# Minibinder variants against a Mycobacteriales thioesterase

A phenylalanine on a loop near the N-terminus was the landmark of this site on a Mycobacteriales thioesterase. The rest of the surface combined hydrophobic strand residues, exposed backbone and several basic side chains. All structures and binding outcomes described here were computed, and none was tested by experiment.

Target sequence: MAVRGKHFELSGLEFLRALASGELEHSPIAHTLGFRVTEAKEGSATIELEPAEFLYNAVGSVHGGAVTAIADSAMGFAVSTTLPASVGYTTLDLNIRFLRPVTEETGTIRATGYAEHSGRTTATARAEIRDSDDRLLASATARCMILRPESS

Starting binder: SNSYYSAEELELLRQMQAVVAKVAPDSAKSDFFGTDDDPTDDPELDRLVDELNRLYREYYELVMERSR

Computed backbone of the complex, before any changes:
């Protein structure tokens, strides 16, 4: 089933819950990196990733860019949960701080995004990336522009 | 070859990205982060936001047509 058409027909929350249930397939970046949405609520979304060697940098830990990708996705998804059908977003900036390296020994990592403010034109979000022991591995913030196919 | 996006979709996305590149620096100068704002105090920013939404509508319509 085509993800992009359903994204526009469903509210952001409905769409993300359909991803989490397996009713809809994830986007190409999710398949490429091996992450999936596991939970979505109004204002928040959780993504899980299993560390694997294909994500490693040259010195044996998950590349910071891969951790950044799931943080970005979690924050954008969190913003999306507040948006009705057809309304989208795009990221204007992203900041991340890495606190601990990620390896296969880390186990499953969870990126949880939180929409902190959503206005008519802009939104802000934050994310926390944690391991199964709830240790903080990274934290991030983002600004988003809200995209509307109809004039308000 | 077998692309997730059509050439038309990629061109619209490229045009949207070019507009975003102009919006992001200008919007960073403002205090409207995390607040609901009326983009009426910066005519150039208002124009860029309008153009971005126009391009988004075109992209949305193209995706919806291809999904049928």
């Amino acid at each position: 089933m085509a993800v992009r058409g359903k994204h526009f027909e469903l509210s952001g929350l409905e769409f993300l819950r359909a991803l989490a249930s397996g009713e809809l397939e994830h986007s190409p970046i999710a398949h490429t990196l091996g992450f999936r949405v596991t939970e979505a609520k109004e204002g928040s979304a959780t993504i899980e990733l299993e560390p694997a060697e294909f994500l490693y940098n040259a010195v044996g830990s998950v590349h910071g860019g891969a951790v950044t990708a799931i943080a970005d996705s979690a924050m954008g998804f969190a913003v999306s949960t507040t948006l009705p059908a057809s309304v989208g977003y795009t990221t204007l900036d992203l900041n991340i701080r890495f606190l601990r390296p990620v390896t296969e020994e880390t186990g499953t990592i969870r990126a949880t995004g939180y929409a902190e403010h959503s206005g008519r034109t802009t939104a802000t979000a934050r994310a926390e990336i944690r391991d199964s022991d709830d240790r903080l591995l990274a934290s991030a913030t983002a600004r988003c522009m809200i995209l509307r196919p109809e004039s308000s | 070859s077998n692309s997730y996006y059509s050439a038309e979709e990629l061109e619209l996305l490229r045009q949207m990205q070019a507009v975003v590149a102009k919006v992001a620096p200008d919007s960073a100068k403002s205090d409207f982060f995390g607040t609901d704002d009326d983009p009426t105090d910066d005519p150039e920013l208002d124009r860029l936001v309008d153009e971005l939404n126009r391009l988004y509508r075109e992209y949305y319509e193209l995706v919806m047509e291809r999904s049928r």

The 68-residue binder had three helices, the third lying against target Phe8, Met145, Leu147 and Pro149. Each round mutated the parent, the best design up to that point, and was compared with it.

## Round 1: Tyr4 to Trp, Tyr60 to Ile

Binder Tyr4, in a loop, touched target Arg4 and Pro28, while Tyr60 in helix 3 met target Phe8, Ser86 and Pro149. Swapped into the parent, Trp4 and Ile60 left predicted binding about the same and were not kept. Trp4 retained Pro28 and a backbone hydrogen bond to Arg4. Ile60 reached the same partners as tyrosine, suggesting that a ring was not essential there.

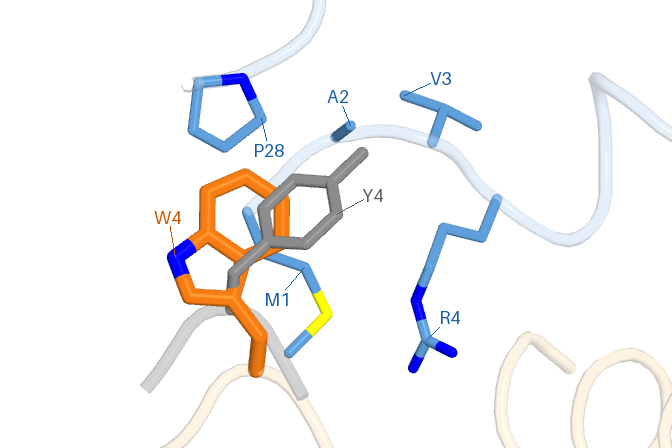
Tyr4 to Trp near target Arg4 and Pro28, with the old side chain gray, the new one orange and target residues blue. In every panel, a dashed line is a polar contact in that particular model; some don't hold up in repeat predictions, and the text doesn't count them.

## Round 2: Tyr60 to Val, Val63 to Glu

Both helix 3 positions touched target Phe8, and Val63 also met target Arg4. The mutations made the binder neither more nor less potent in the prediction, so the parent stayed. Val60 kept only Phe8, while Glu63 formed a salt bridge to Arg4 and still touched Phe8. The charge pair may have offset the lost packing.

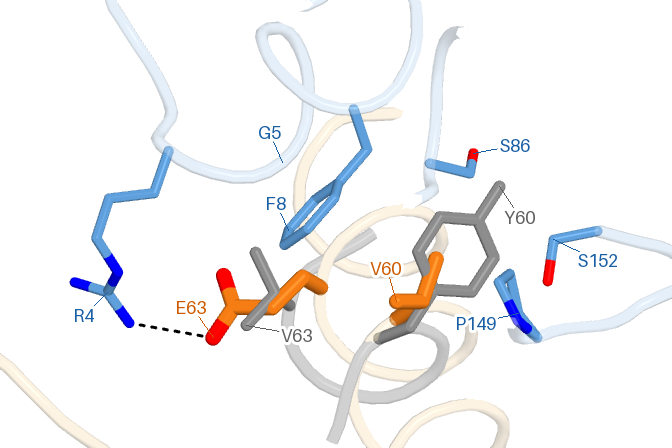
Tyr60 to Val and Val63 to Glu, with target Arg4, Phe8, Ser86 and Pro149.

## Round 3: Ser27 to Ala, Asp37 to Gly

Ser27 in helix 1 hydrogen-bonded to target Arg143, and loop residue Asp37 grazed target Arg120 and Thr121. According to the prediction, the variant bound much like the parent, and it was set aside. Ala27 and Gly37 bonded through their backbones to target Arg143 and Thr122 respectively, possibly compensating for the missing side chains.

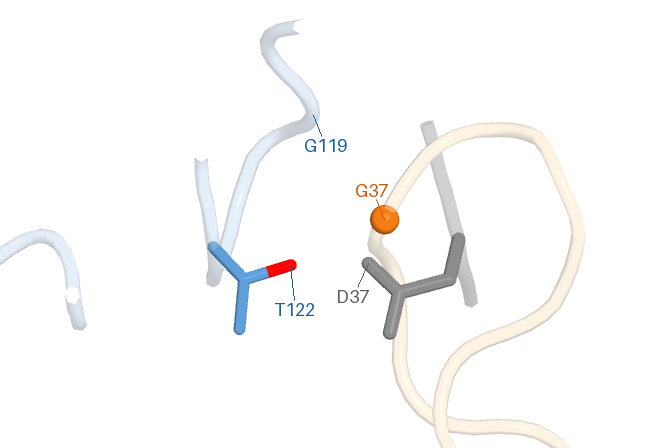
Asp37 to Gly near target Gly119 and Thr122, with the old binder laid onto the new pose.

## Round 4: Ala28 to Asp, Phe32 to Thr

Ala28 in helix 1 just reached target Arg143, and Phe32 in helix 2 rested on target Thr122. Placed in the parent, the pair made little difference to computed binding and was dropped. Thr32 had no steady contact. Asp28 formed a salt bridge to Arg143 but also approached target Asp93, whose like charge may have cancelled the benefit.

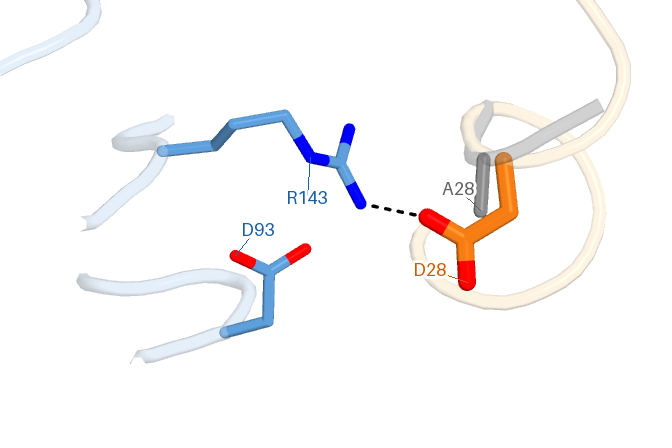
Ala28 to Asp, with target Asp93 and Arg143.

## Round 5: Glu9 to Trp, Pro39 to Trp

Binder Glu9 in helix 1 formed a salt bridge to target Arg4, while loop residue Pro39 had no lasting contact. The tryptophans left the binder about equally potent in the model and were not retained. Trp39 only brushed target Thr121, and Arg4 lost both the bridge and its packing with binder Tyr4 and Tyr5. That patch apparently contributed little in this parent.

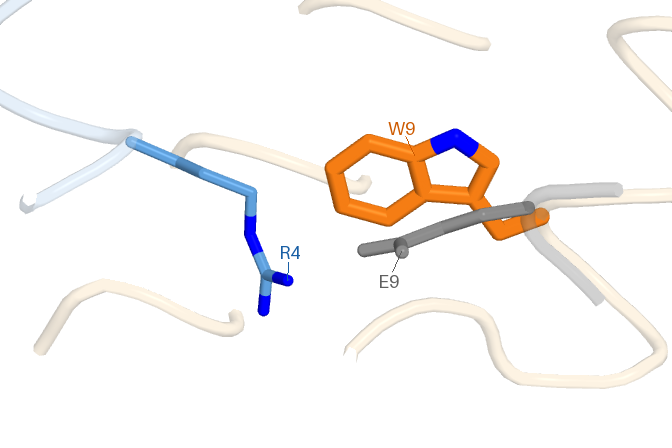
Glu9 to Trp, with target Arg4.

## Round 6: Ala28 to Thr, Leu52 to Asp

Ala28 sat at the edge of target Arg143, and Leu52 in helix 3 lay against target Leu147. The variant was predicted to bind worse than the parent and was rejected. Its placement was too uncertain for contacts to be read. Pressing a carboxylate against leucine is a plausible cause, since it sheds water without gaining a polar partner, but Thr28 could have contributed.

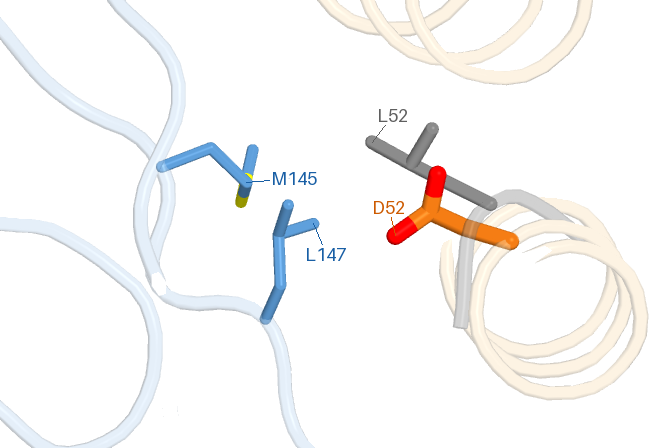
Leu52 to Asp near target Met145 and Leu147, with the variant laid onto the parent's pose.

## Round 7: Tyr5 to Met, Gly34 to Tyr

Loop residue Tyr5 leaned on target Arg4, and the backbone of Gly34 in helix 2 bonded to target His117. Introduced into the parent, the mutations barely altered predicted binding and were not kept. Met5 only grazed Arg4. Tyr34 preserved the His117 bond, which seemingly needed no particular side chain.

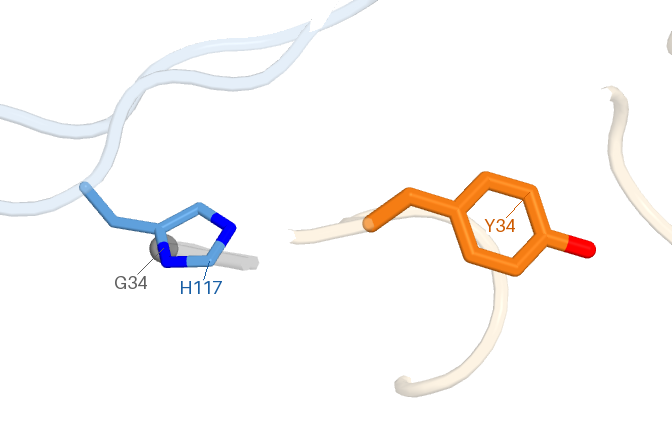
Gly34 to Tyr near target His117, with the old binder superimposed on the new pose.

## Round 8: Glu8 to Arg, Desp38 to Gly

Neither binder Glu8 in helix 1 nor loop residue Asp38 touched the target consistently. The changes left modelled potency roughly level, and the parent stood. Arg8 found no partner and Gly38 merely skimmed target Arg120 and Thr121. New contacts from binder Met64 and Ser67 to target Gly5 brought no evident advantage.

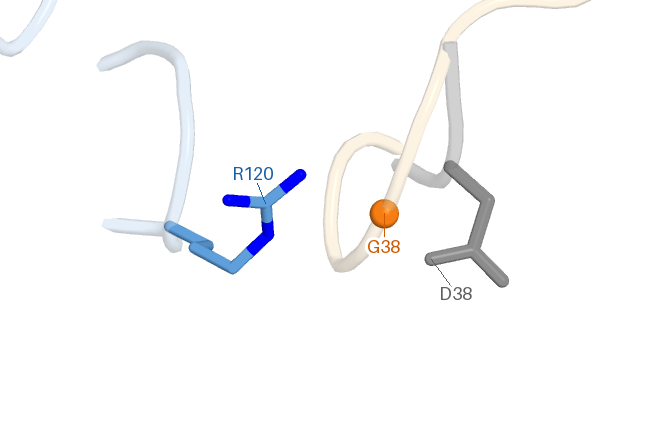
Asp38 to Gly, with target Arg120.

## Round 9: Asp38 to Leu, Tyr59 to Phe

Asp38 lacked a steady partner, whereas Tyr59 in helix 3 rested against target Phe8. The variant was computed to bind about as well as the parent and went no further. Leu38 picked up target Thr121. Phe59 held on to Phe8, suggesting that the tyrosine hydroxyl was dispensable.

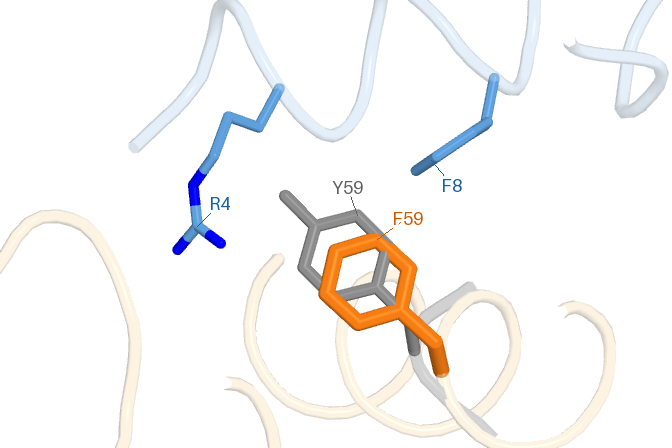
Tyr59 to Phe, with target Arg4 and Phe8.

## Round 10: Asp26 to Arg, Asn53 to Gln

Asp26 in helix 1 made no stable contact, and Asn53 in helix 3 hydrogen-bonded to the backbone of target Arg148. Swapped into the parent, the pair boosted predicted binding, and both were carried forward. Gln53 kept that bond, added another to the backbone of target Ile146, and lay against target Met145 and Leu147. Its extra methylene probably supplied the reach. Arg26 had no steady contact, although its contribution was not tested separately.

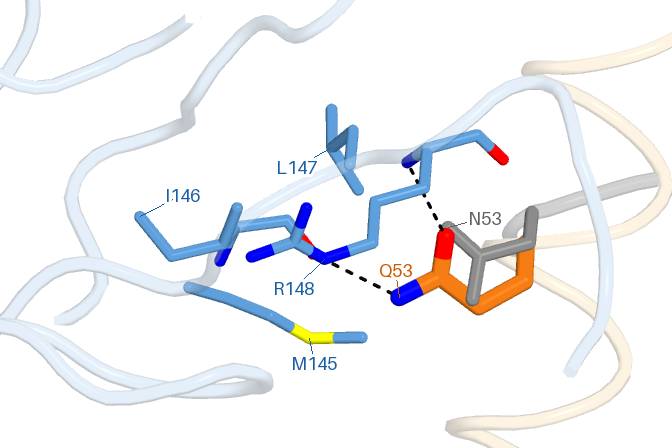
Asn53 to Gln, with target Met145, Ile146, Leu147 and Arg148.

## Round 11: Val23 to Glu, Ser67 to Asp

Val23 in helix 1 lightly touched target Leu92 and Met145, and Ser67 in helix 3 brushed target Gly5. The mutations rendered the binder far less potent in the prediction and were discarded. No reliable arrangement of the complex emerged. A charge beside those hydrophobic residues may have been costly, though the effect of Asp67 could not be separated out.

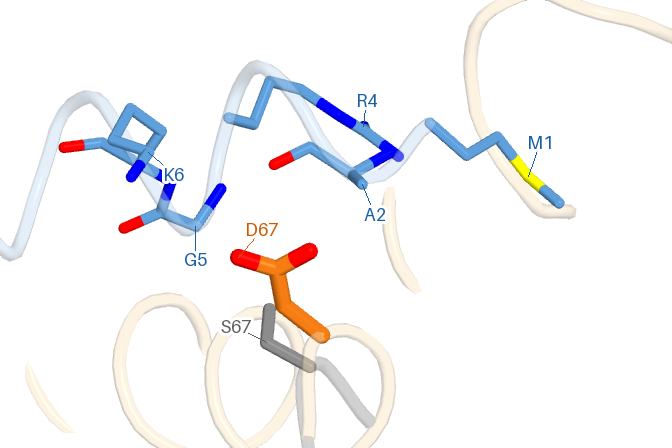
Ser67 to Asp, with target Arg4, Gly5 and Lys6.

## Round 12: Tyr5 to Phe, Asp36 to Gly

In this parent, Tyr5 only grazed target Arg4, and loop residue Asp36 bonded to the backbone of target Arg120. According to the prediction, the variant bound about the same as the parent, which was retained. Gly36 lost contact, while Phe5 settled against Arg4 and binder Phe32 against target Thr122, perhaps an even trade.

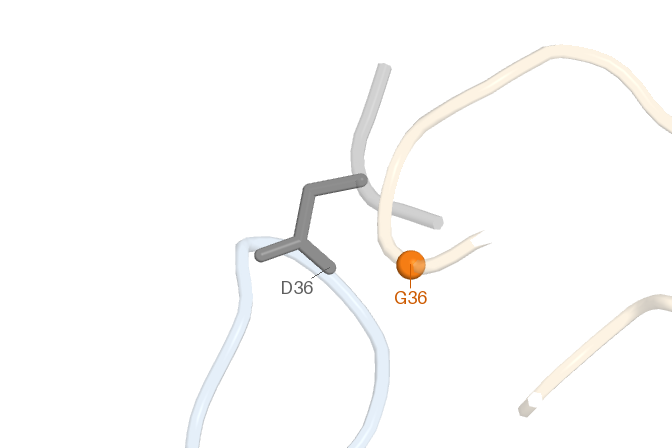
Asp36 to Gly, with the old binder laid onto the new pose and no target residue close enough to draw.

## Round 13: Ala24 to Leu, Arg66 to Glu

Ala24 in helix 1 touched target Leu92 and bonded through its backbone to target Arg143. Arg66 in helix 3 sat near the like charge of target Arg4. Put into the parent, the mutations impaired predicted binding and were dropped. Leu24 kept Leu92 but lost the bond, Glu66 found no steady partner, and binder Gln53 came off target Met145. The bulkier leucine may have shifted the binder.

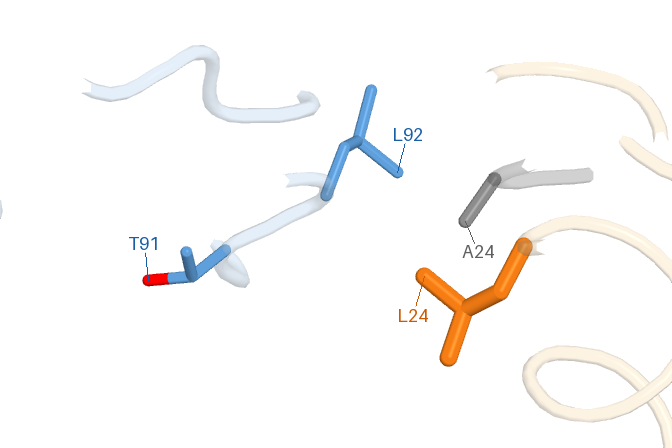
Ala24 to Leu, with target Thr91 and Leu92.

## Round 14: Asp36 to Leu, Gln53 to Tyr

Both original side chains bonded to target backbone, Asp36 at Arg120 and Gln53 at Ile146 and Arg148. The replacements made the binder less potent in the model and were rejected. Leu36 engaged target Thr121 instead. Tyr53 kept the packing and the Ile146 bond but not the Arg148 bond, and binder Phe33 left target Leu92. An amide probably suited that stretch of backbone better than a phenol, though either mutation could have mattered.

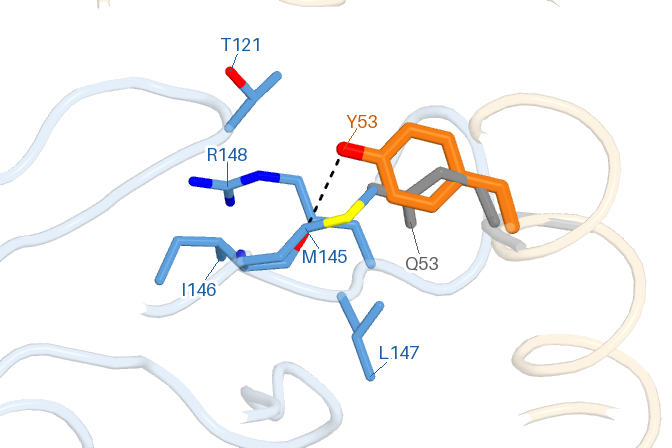
Gln53 to Tyr, with target Thr121 and Met145 through Arg148.

## Round 15: Tyr56 to Leu, Arg57 to Asn

Tyr56 in helix 3 nestled among target Phe8, Leu147, Arg148 and Pro149 and hydrogen-bonded to the backbone of target Ser86 and Gly88. Its neighbor Arg57 touched Pro149. The variant was predicted to bind far worse than the parent and was discarded. It could not be placed with confidence. Losing both the ring and the hydroxyl of Tyr56 was the likeliest cause, although Arg57 changed too.

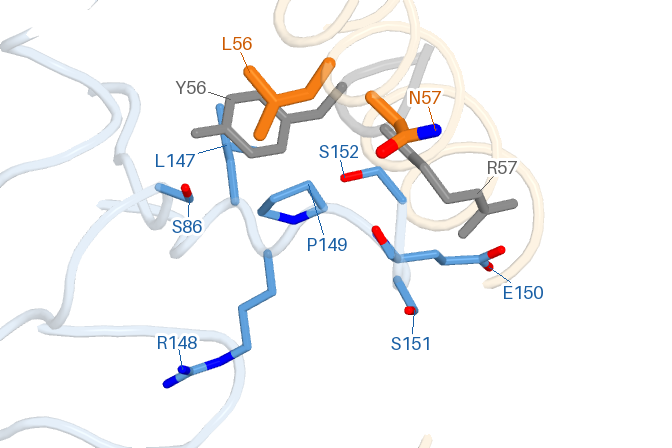
Tyr56 to Leu and Arg57 to Asn, with target Ser86, Leu147, Arg148 and Pro149.

## Round 16: Asp38 to Gly, Leu62 to Ala

Neither loop residue Asp38 nor Leu62 in helix 3 had a steady target contact. Swapped into the parent, the mutations greatly boosted predicted binding, and both were kept. The new residues also lacked partners, so their own contacts did not explain the gain. Elsewhere, binder Val23 and Phe32 closed onto target Leu92, and Phe32 onto target Thr121, while some polar contacts lapsed. The binder may have reseated. Gly38 had brought no gain in round 8, with a different companion mutation and parent, so it could not be credited alone.

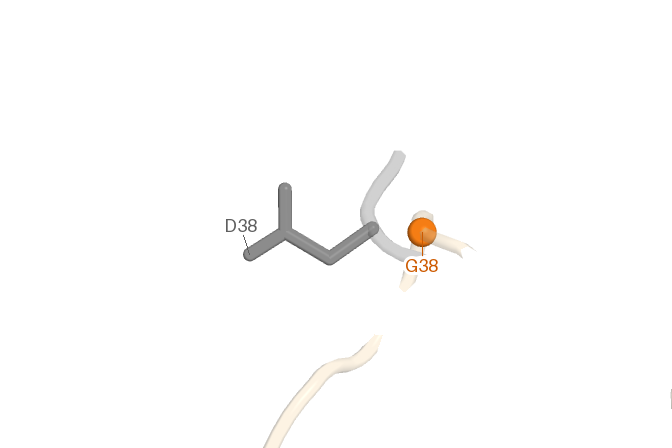
Asp38 to Gly, with no target residue near enough to show.

## Round 17: Tyr4 to Asn, Arg66 to Glu

Binder Tyr4 now only brushed target Arg4, and Arg66 had no stable contact. The mutations rendered the binder more potent in the prediction and were carried forward. Target Lys6 gained a hydrogen bond from the Asn4 backbone, packing from binder Tyr5, and salt bridges from binder Glu9 and Glu66. This cluster probably explained the gain. Glu66 had found no partner in round 13, so its value seemed to depend on context.

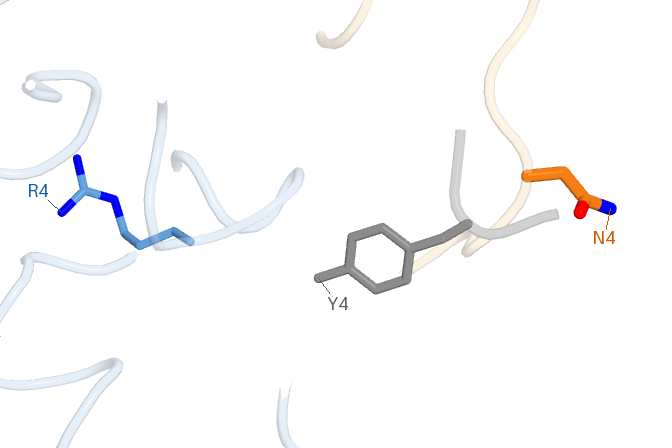
Tyr4 to Asn, with target Arg4.

## Round 18: Ala24 to Glu, Tyr56 to Trp

Ala24 rested on target Leu92, and Tyr56 still bonded to the backbone of target Ser86 and Gly88. According to the prediction, the variant bound worse than the parent, and it was not kept. Trp56 preserved the packing and the Ser86 bond but traded the Gly88 bond for one to the backbone of target Leu147. Glu24 stayed against Leu92. Either the altered bonding or a charge beside leucine could have been responsible.

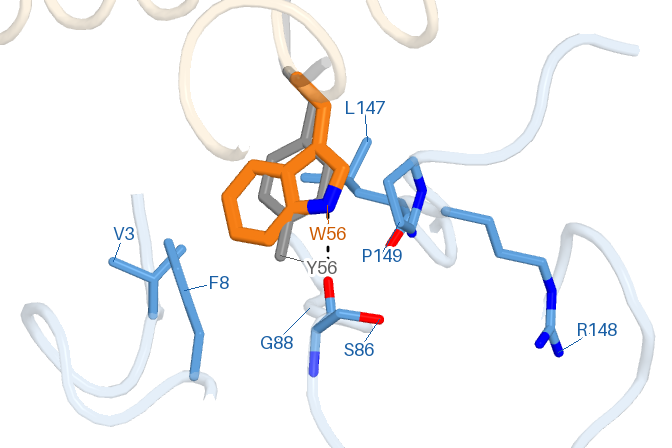
Tyr56 to Trp, with target Phe8, Ser86, Gly88, Leu147 and Pro149.

## Round 19: Leu13 to Met, Asp36 to Ala

Leu13 in helix 1 scarcely reached target Met1. Asp36 by now lay against target Gly119 and Arg120, with hydrogen bonds along Arg120, Thr121 and Thr122. Introduced into the parent, the pair severely impaired predicted binding and was rejected. Neither new residue held a contact, and binder Asn4, Tyr5 and Glu9 switched from target Lys6 to Arg4. Loss of the aspartate's network was the probable cause. Its removal had been tolerated in round 12, when it bonded only to Arg120.

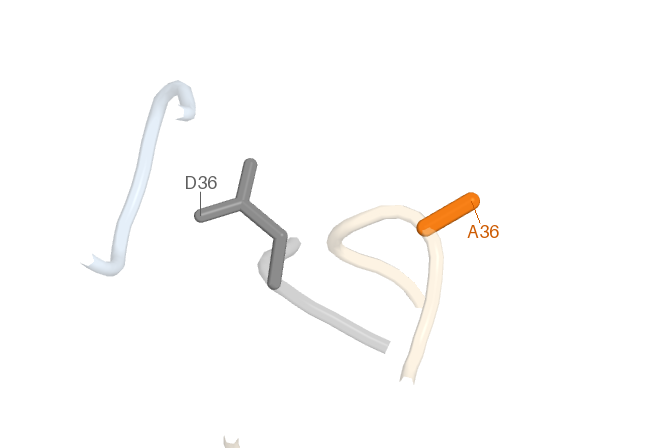
Asp36 to Ala, with the old binder overlaid on the new pose and no target residue within drawing range.

## The resulting design

The best design was the round 17 variant, predicted to bind far better than the start and modelled with a confident interface. It carried Tyr4 to Asn, Asp26 to Arg, Asp38 to Gly, Asn53 to Gln, Leu62 to Ala and Arg66 to Glu.

Final binder: SNSNYSAEELELLRQMQAVVAKVAPRSAKSDFFGTDDGPTDDPELDRLVDELQRLYREYYEAVMEESR

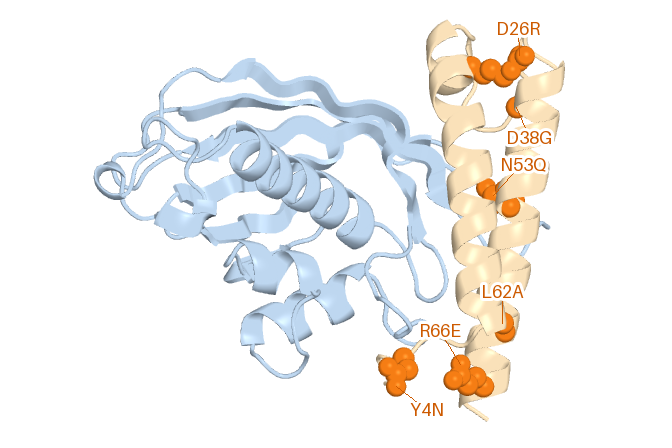
The final complex, with the target pale blue, the binder pale orange and side chains that differ from the start as orange spheres.

## What this target wants from a binder

The predictions favored a helix that combined hydrophobic packing with hydrogen bonds to target backbone. Binder Tyr56 did both, placing its ring among target Phe8, Leu147 and Pro149 while bonding to Ser86 and Gly88. Binder Gln53 did likewise along target Met145 to Arg148, beside the nonpolar binder residues Val49 and Leu52. Positions around target Phe8 were more forgiving, accepting Phe at 59, Ile or Val at 60 and Glu at 63.

At target Leu92, the favored design used small nonpolar side chains at 23 and 24 and phenylalanines at 32 and 33. Its acidic residues had specific partners: Asp36 on the target's Gly119 to Thr122 segment, Asp37 at target Arg120, and Glu9 and Glu66 at target Lys6. Gly38 and Ala62 were favored together despite lacking direct contacts.

The predictions argued against acids at 23, 24 or 52, extra bulk at 24, tyrosine at 53, replacing Tyr56, and removing Asp36 once its network had formed. Because the mutations came in pairs, each of these single-position lessons remained an inference.